# A minibinder against bacterial ribosomal protein bS6

The target, small ribosomal subunit protein bS6: MAKVTANYEVVYIVDPAQGEESIAAMVAKFKALAEQHGSAVEVEEWGARKLAYPINYKNDGYYVLMTFTSGPEFPKELDRVLGITEGVMRSMIVCKGE

The starting design, an 84-residue minibinder: SITFILELTEIDEDGYSYYPFDGDPEGRYLKVLFYYDEDEDGPYLTADVYLYDGNDNLLDELDVDEKMKQETEVLFYALDVILQ

In silico complex, binder last:
Amino acid sequence: MAKVTANYEVVYIVDPAQGEESIAAMVAKFKALAEQHGSAVEVEEWGARKLAYPINYKNDGYYVLMTFTSGPEFPKELDRVLGITEGVMRSMIVCKGE
Amino acid sequence: SITFILELTEIDEDGYSYYPFDGDPEGRYLKVLFYYDEDEDGPYLTADVYLYDGNDNLLDELDVDEKMKQETEVLFYALDVILQ
């Protein structure tokens, strides 16, 4: 394959009702997962914001940006894990390329 | 919850960025023009966003018209609006 690693960004929204401790644990968990499977991991917490549209009658979400470098398989696994993690309301992964 | 993987594959001569959805059976992609607009408080990042299917049929579009700090923020907002 011509491309082995690429730069990725993930934005995910966490339900703020779970509390600060639970949010911090979740952020740490995904950071550690990215560090295990990739490199150059950085996290930027955008914090609480109004949702563009309500999710389950909620109007607020806690937004987290994480950037990392990895091969193409980790983003697929991360997508899967985010999709099944209780408290994650929504997520998007973007491949930015090399 | 709903998750998506996008890949920036092209920026064309007119400045449009193309983001296919990874693994999408319909072959959908976003075509995005990021630009700076200006109001009383100065310039801000925004975009025009277009959703296409794999046959290049336009499915939806959005003028973001929100003050954003970075491209990934714009993309996330646009997806949230368009796919709701």
């Amino acid at each position: 394959m011509a491309k082995v690693t690429a730069n990725y960004e993930v934005v995910y929204i966490v339900d703020p009702a779970q509390g600060e401790e639970s949010i911090a644990a979740m952020v740490a968990k995904f950071k550690a997962l990215a560090e295990q499977h990739g490199s150059a991991v950085e996290v930027e917490e955008w914090g609480a914001r109004k949702l563009a549209y309500p999710i389950n009658y909620k109007n607020d979400g806690y937004y987290v940006l994480m950037t990392f470098t990895s091969g193409p398989e980790f983003p697929k696994e991360l997508d899967r894990v985010l999709g099944i993690t209780e408290g994650v309301m929504r997520s998007m992964i973007v491949c930015k390329g090399e | 919850s709903i998750t998506f993987i996008l890949e920036l594959t092209e920026i064309d001569e007119d400045g449009y960025s193309y983001y296919p959805f990874d693994g999408d059976p319909e072959g959908r992609y976003l075509k995005v023009l990021f630009y700076y607009d200006e109001d009383e408080d100065g310039p801000y990042l925004t975009a025009d966003v277009y959703l296409y299917d794999g046959n290049d049929n336009l499915l939806d579009e959005l003028d973001v018209d929100e003050k954003m700090k970075q491209e990934t923020e714009v993309l996330f907002y646009a997806l949230d609006v368009i796919l709701q």

The site had two parts. The binder's first strand paired with the edge of the target's sheet, hydrogen bonding to the backbone of Ser91, Ile93 and Cys95. The binder's helix lay across the face of that sheet, where target Val11, Ile13 and Met92 formed a hydrophobic patch bordered by Glu9, Trp46, Arg49, Tyr53 and Arg90.

Every structure and outcome here came from computational prediction, not from an assay. Each trial was made on, and compared with, the best design so far, called the template.

## The paired strand and the helix face

Trial 1 introduced I2F and E73L, and what came back was a decline in predicted binding. Binder Phe2 kept the backbone hydrogen bond to target Ser91. Binder Leu73 still lay against target Trp46 and also reached Val11, but gave up the glutamate's salt bridge to Arg49. The extra packing may not have repaid that loss, though the two mutations were not separated.

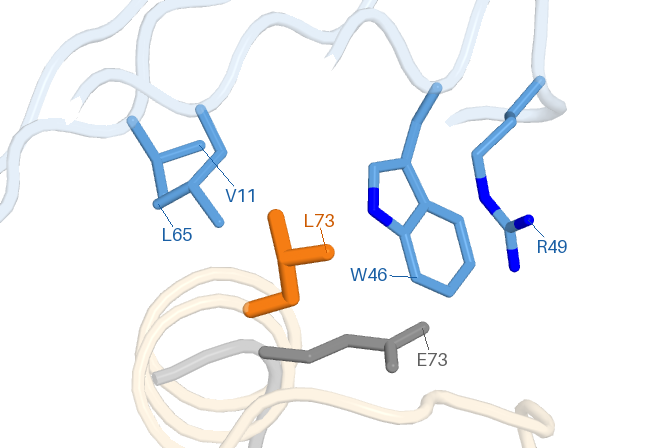
E73L beside target Val11, Trp46, Arg49 and Leu65, with the old side chain in gray, the new one in orange and target residues in blue. The close-ups each come from a single predicted structure, whose polar contacts are dashed; a bond that most other predictions lack is treated as absent in the text.

In trial 2, the I5Q and L75G variant, predicted recognition of the target was far poorer. Binder Ile5 had rested against target Lys76, Asp79 and Ile93, and binder Leu75 against target Met92 and Val94. The variant could not be placed reliably. A polar residue on the strand or a helix-weakening glycine could each have been responsible.

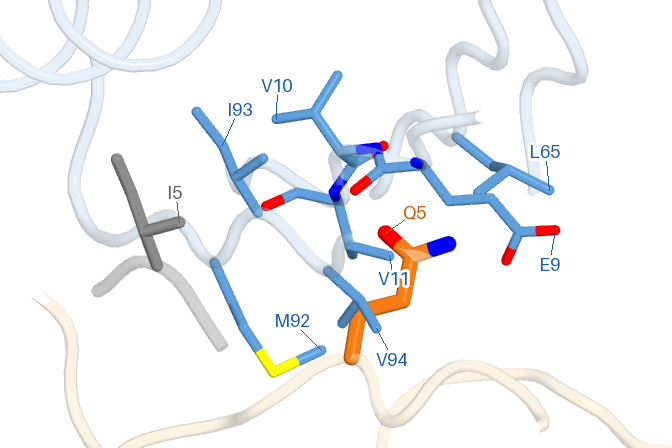
I5Q, with the variant laid onto the template's pose, shown with target residues including Met92, Ile93 and Val94.

E73T, placed in the template in trial 3, shifted computed binding sharply for the worse. No dependable complex emerged. Threonine is uncharged, poorly suited to a helix, and probably too short to lie along target Trp46 and reach Arg49 as binder Glu73 had.

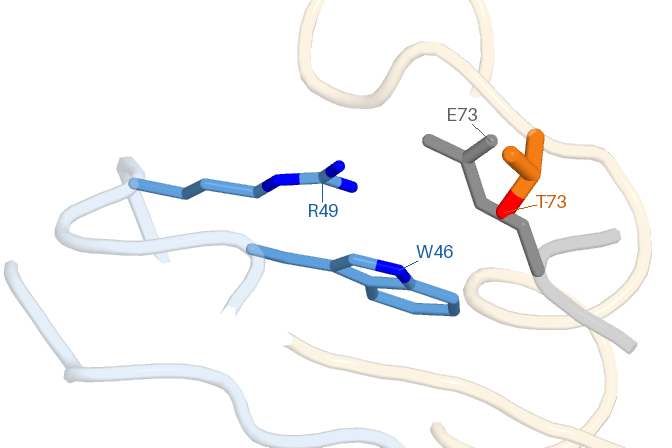
E73T, with the variant laid onto the template's pose, near target Trp46 and Arg49.

Trial 4 introduced D80L and gave a steep decline in predicted binding. Binder Asp80 had touched target Ala52 and formed a salt bridge with Arg90. Leucine cannot make that bridge, but with no trustworthy model of the complex, the contacts could not establish the cause.

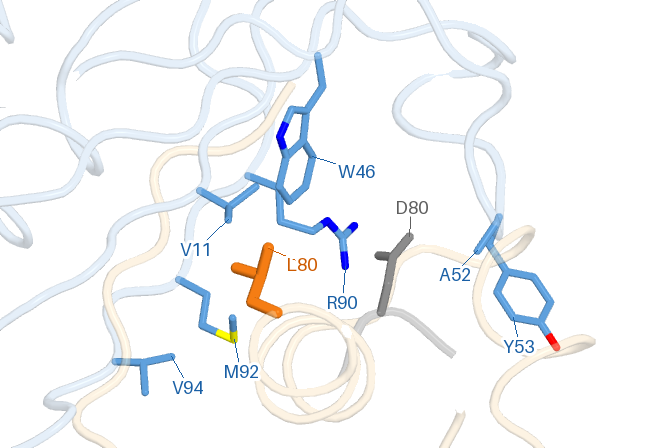
D80L, with the variant overlaid on the template's pose, shown with target residues including Ala52, Tyr53 and Arg90.

In the L6H variant of trial 5, modelled recognition was much poorer. Binder Leu6 had packed against target Met92 and Val94 while its backbone paired with Ile93 and Cys95. With histidine there, the binder's position became uncertain, suggesting that a rigid, polar ring was a poor match for this greasy spot.

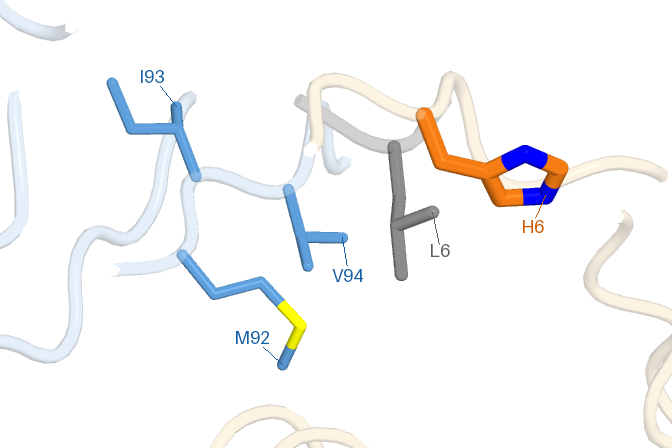
L6H beside target Met92, Ile93 and Val94.

F4W and I5L, placed together in trial 6, shifted predicted binding favorably. Binder Trp4 kept the backbone bonds to target Ser91 and Ile93, and its larger ring now reached Met92. Binder Leu5 stayed on target Lys76 and Ile93 but left Asp79, and binder Leu75 lost target Val94. Covering the methionine was a plausible gain, although neither mutation was tested alone. Both were carried into the template.

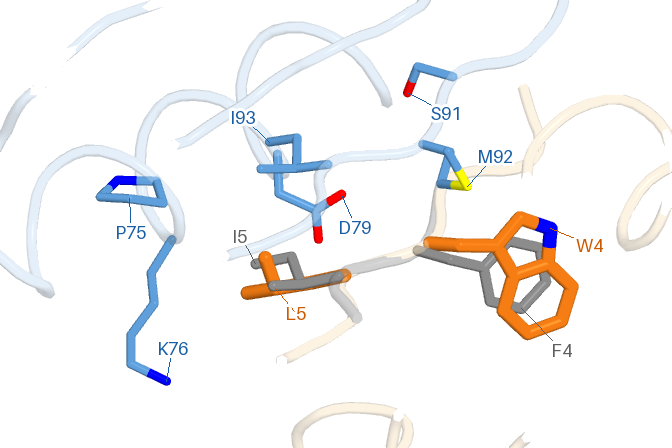
F4W and I5L among target Pro75, Lys76, Asp79, Ser91, Met92 and Ile93.

Introducing L5V in trial 7 brought a decline in computed binding. The shorter valine touched target Asp79 and Ile93 but no longer Lys76. Binder Ser1 also lost hydrogen bonds to target Gly83 and Val88, and binder Asp22 a salt bridge to target Lys76. Leucine's extra reach may have helped seat this end of the strand.

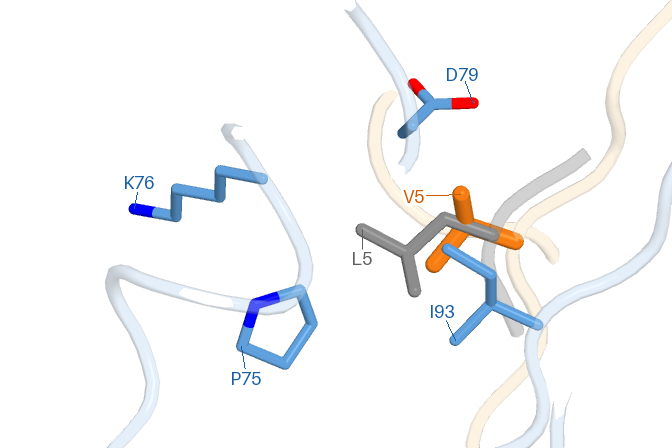
L5V beside target Pro75, Lys76, Asp79 and Ile93.

In trial 8, the L6M and Y77E variant, predicted recognition was far poorer. The pair altered the binder side chain lying on target Met92 and Val94, and put a charge in place of the binder tyrosine that had touched target Ala52. The complex was too uncertain to show which change mattered.

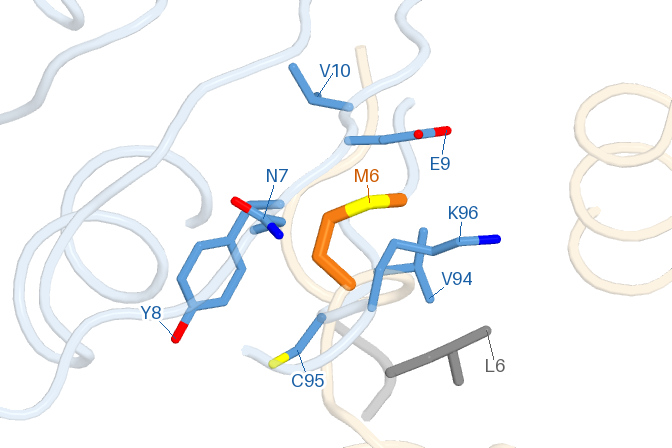
L6M, with the variant laid onto the template's pose, shown with target residues including Glu9, Val94, Cys95 and Lys96.

## Behind the interface and along the sheet edge

L45V, placed in the template in trial 9, moved predicted binding in a favorable direction. Neither leucine nor valine at this position, on the binder's fifth strand, made lasting contact with the target, yet binder Gln84 gained a hydrogen bond to target Arg90. A small adjustment of the binder's own fold could have done that, though the contacts gave no direct explanation. Val45 joined the template.

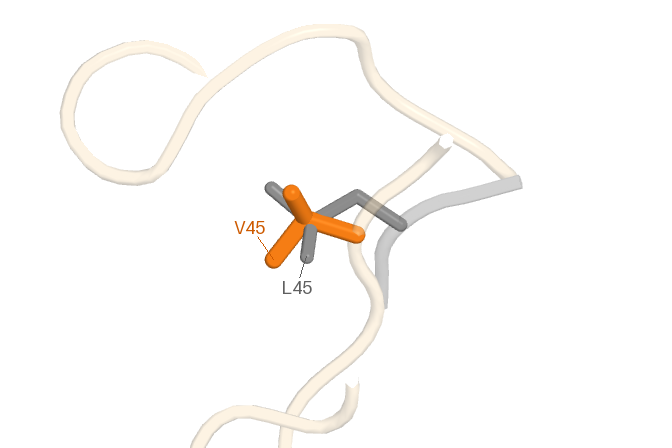
L45V, with no target residue near enough to be drawn.

Trial 10 introduced L6M alone, and the result was a large decline in predicted binding. Binder Met6 kept the packing on target Met92 and Val94 and the backbone pairing, while binder Asp22 and Gln84 lost polar links to target Lys76 and Arg90. These changes hardly explained so large a drop; perhaps the site needed leucine's branched shape. L6M could therefore have accounted for trial 8 without Y77E.

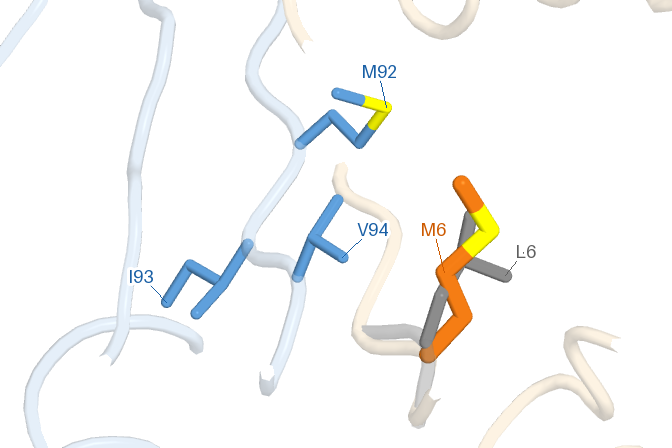
L6M beside target Met92, Ile93 and Val94.

In the E7M and Q84M variant of trial 11, computed recognition was poorer. Binder Met7 touched target Cys95 just as the glutamate had. Binder Met84 stayed against target Tyr53 and Arg90 but lost the hydrogen bond to the arginine, and binder Asp22 lost its bridge to target Lys76. Neither methionine found a new partner, and the cost could not be assigned to either.

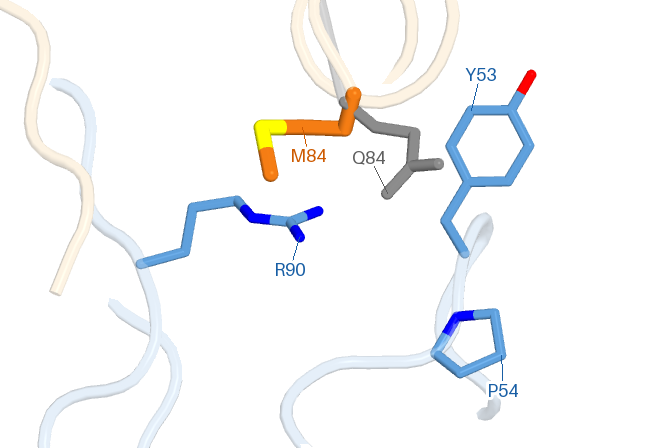
Q84M beside target Tyr53, Pro54 and Arg90.

## The borders of the hydrophobic patch

T72R, placed in the template in trial 12, shifted modelled binding very unfavorably. Binder Thr72 had hydrogen bonded to target Glu9. The arginine made a salt bridge to it and reached target Trp46 and Leu65, but the binder moved, and its Ser1 lost hydrogen bonds to target Leu82 and Gly83. The long side chain apparently could fit only by displacing the rest of the interface.

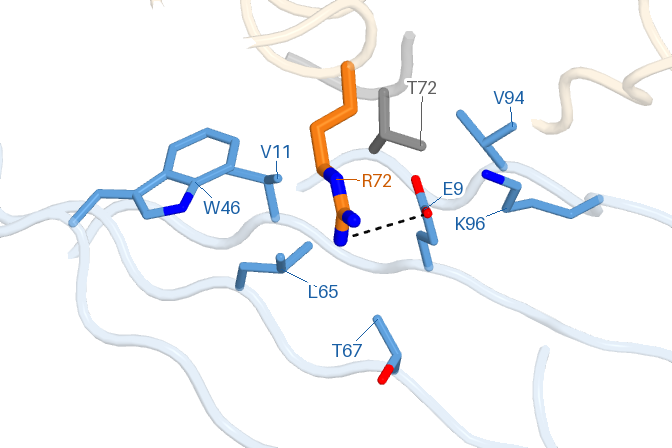
T72R among target residues including Glu9, Val11, Trp46 and Leu65.

Introducing E7Q in trial 13 produced no real shift in predicted binding, and Glu7 stayed in the template. Glutamine kept the contact with target Cys95, so the charge seemed unimportant. The links from binder Asp22 to target Lys76 and from binder Gln84 to target Arg90 disappeared here too, which argued against blaming their loss in earlier trials.

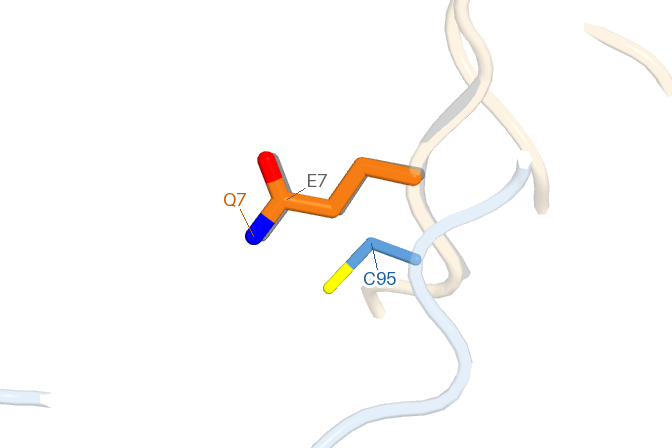
E7Q beside target Cys95.

In the D80L variant of trial 14, predicted recognition was better, and this became the template. Binder Leu80 gave up the salt bridge to target Arg90 but packed against Ile13, Tyr53 and Arg90, with a backbone hydrogen bond to Tyr53. It probably extended the helix's hydrophobic footprint. The same mutation had fared very badly in trial 4, before F4W, I5L and L45V were present, so its value depended on one or more of them.

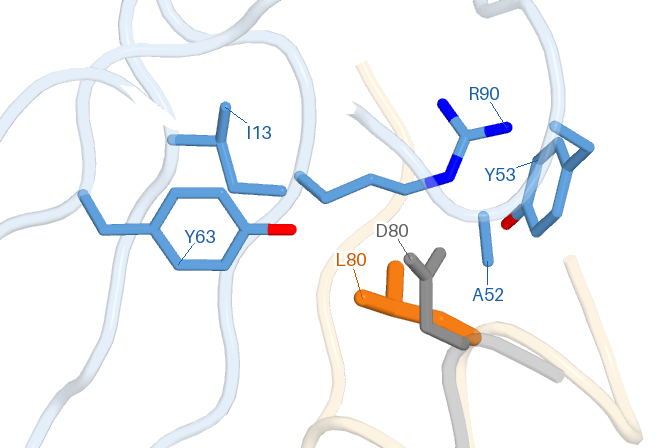
D80L among target Ile13, Ala52, Tyr53, Tyr63 and Arg90.

## The binder loop near target Lys76

D22V and E26Y, placed together in trial 15, left computed binding about where it was and were not kept. Binder Asp22 had by then only grazed target Lys76, and neither new loop residue held a contact with the target. Binder Leu5 slipped off target Pro75 at no evident cost.

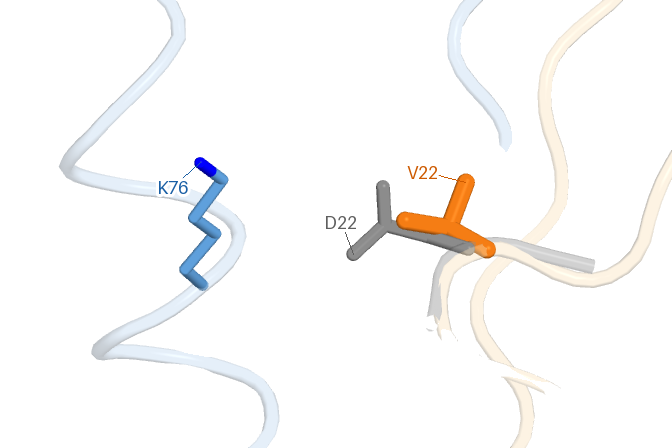
D22V near target Lys76.

Trial 16 introduced E26Y alone and gave no appreciable shift in predicted binding. Neither glutamate nor tyrosine at this binder position engaged the target, so the aromatic ring presumably had nothing to add. The template was unchanged.

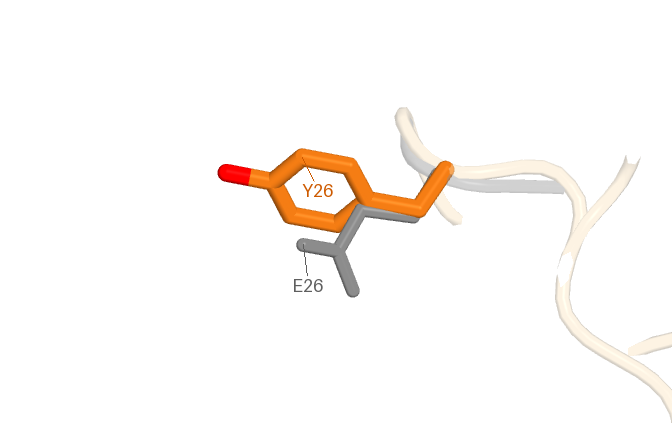
E26Y, with no target residue close enough to be shown.

## Strand and helix side chains facing the target

In trial 17, the L5M and L80T variant, modelled recognition was poorer. Binder Met5 kept target Pro75 and Lys76 but exchanged Ile93 for Asp79. Binder Thr80 only brushed target Ala52 and Tyr53, losing the leucine's packing on Ile13 and Arg90. Both mutations gave up hydrophobic contact, and either could have caused the decline.

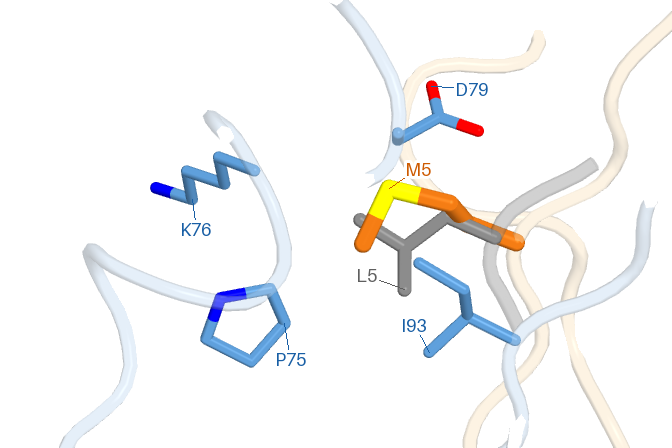
L5M beside target Pro75, Lys76, Asp79 and Ile93.

T72W, placed in the template in trial 18, shifted predicted binding far for the worse. No reliable arrangement of the two proteins was found. Tryptophan replaced the small hydroxyl-bearing side chain that had bonded to target Glu9 with a bulky ring. Together with T72R, this suggested that there was little room at this point under the helix.

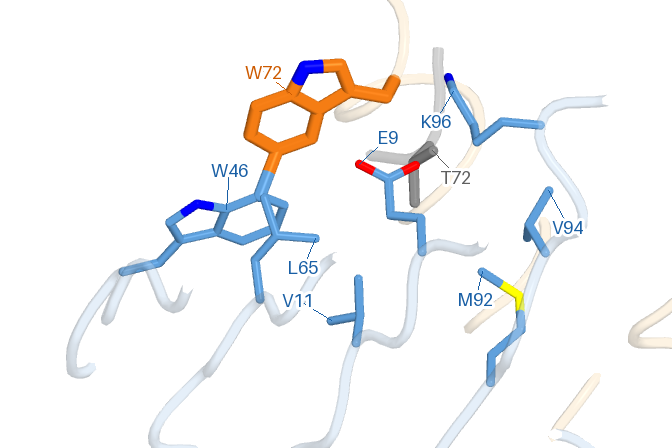
T72W, with the variant overlaid on the template's pose, shown with target residues including Glu9, Val11, Trp46 and Leu65.

Introducing L75K in trial 19 gave essentially no shift in computed binding, so Leu75 remained. The lysine still lay against target Met92 and added a salt bridge to Glu9. Meanwhile binder Leu6 lost its packing on target Met92 and Val94, and binder Leu5 lost target Pro75. The new charge pair may have offset those losses.

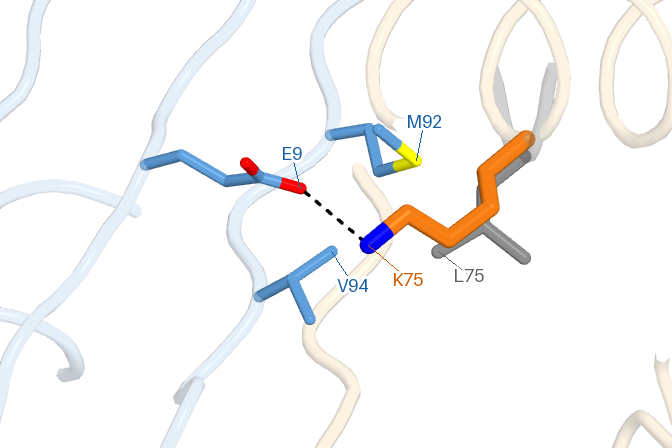
L75K beside target Glu9, Met92 and Val94.

## The whole interface

The best design overall was the template from trial 14: SITWLLELTEIDEDGYSYYPFDGDPEGRYLKVLFYYDEDEDGPYVTADVYLYDGNDNLLDELDVDEKMKQETEVLFYALLVILQ

It carried F4W, I5L, L45V and D80L. Its predicted binding was far better than that of the starting design, and its interface was modelled with confidence.

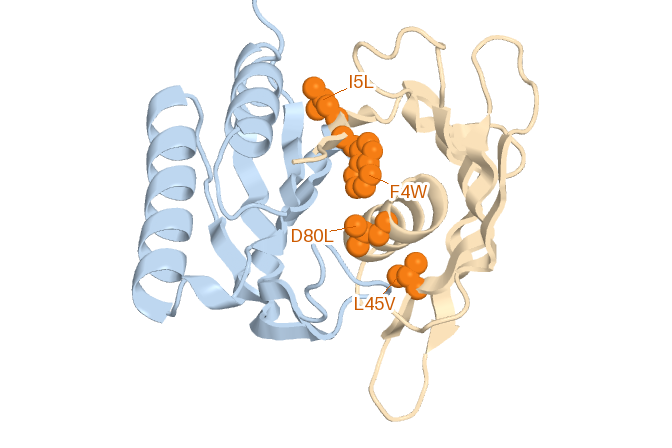
The final complex, with the target in pale blue, the binder in pale orange and the side chains that differ from the start as orange spheres.

The predictions favored a binder that extended the target's sheet through backbone bonds to Ser91, Ile93 and Cys95, with hydrophobic side chains on both faces of the strand. Binder Trp4 over target Met92 and binder Leu5 against target Lys76 and Ile93 did well as a pair, and valine at position 5 did less well. Binder position 6 called for leucine, with both histidine and methionine heavily penalized.

On the helix, the predictions favored a small hydrogen-bonding threonine at binder position 72, facing target Glu9, and a glutamate at position 73, spanning target Trp46 and Arg49. Binder Phe76 and Leu79 covered the hydrophobic patch, although neither was varied. Leucine at binder position 80 extended that cover to target Ile13 and Tyr53, but helped only in the design that already held Trp4, Leu5 and Val45. The binder tolerated glutamine at 7, lysine at 75 and the loop changes at 22 and 26.

The changes to avoid, on these predictions, were bulk at binder position 72, loss of the glutamate at 73 and replacement of Leu6. An added contact was worth having only when the strand and helix both stayed seated.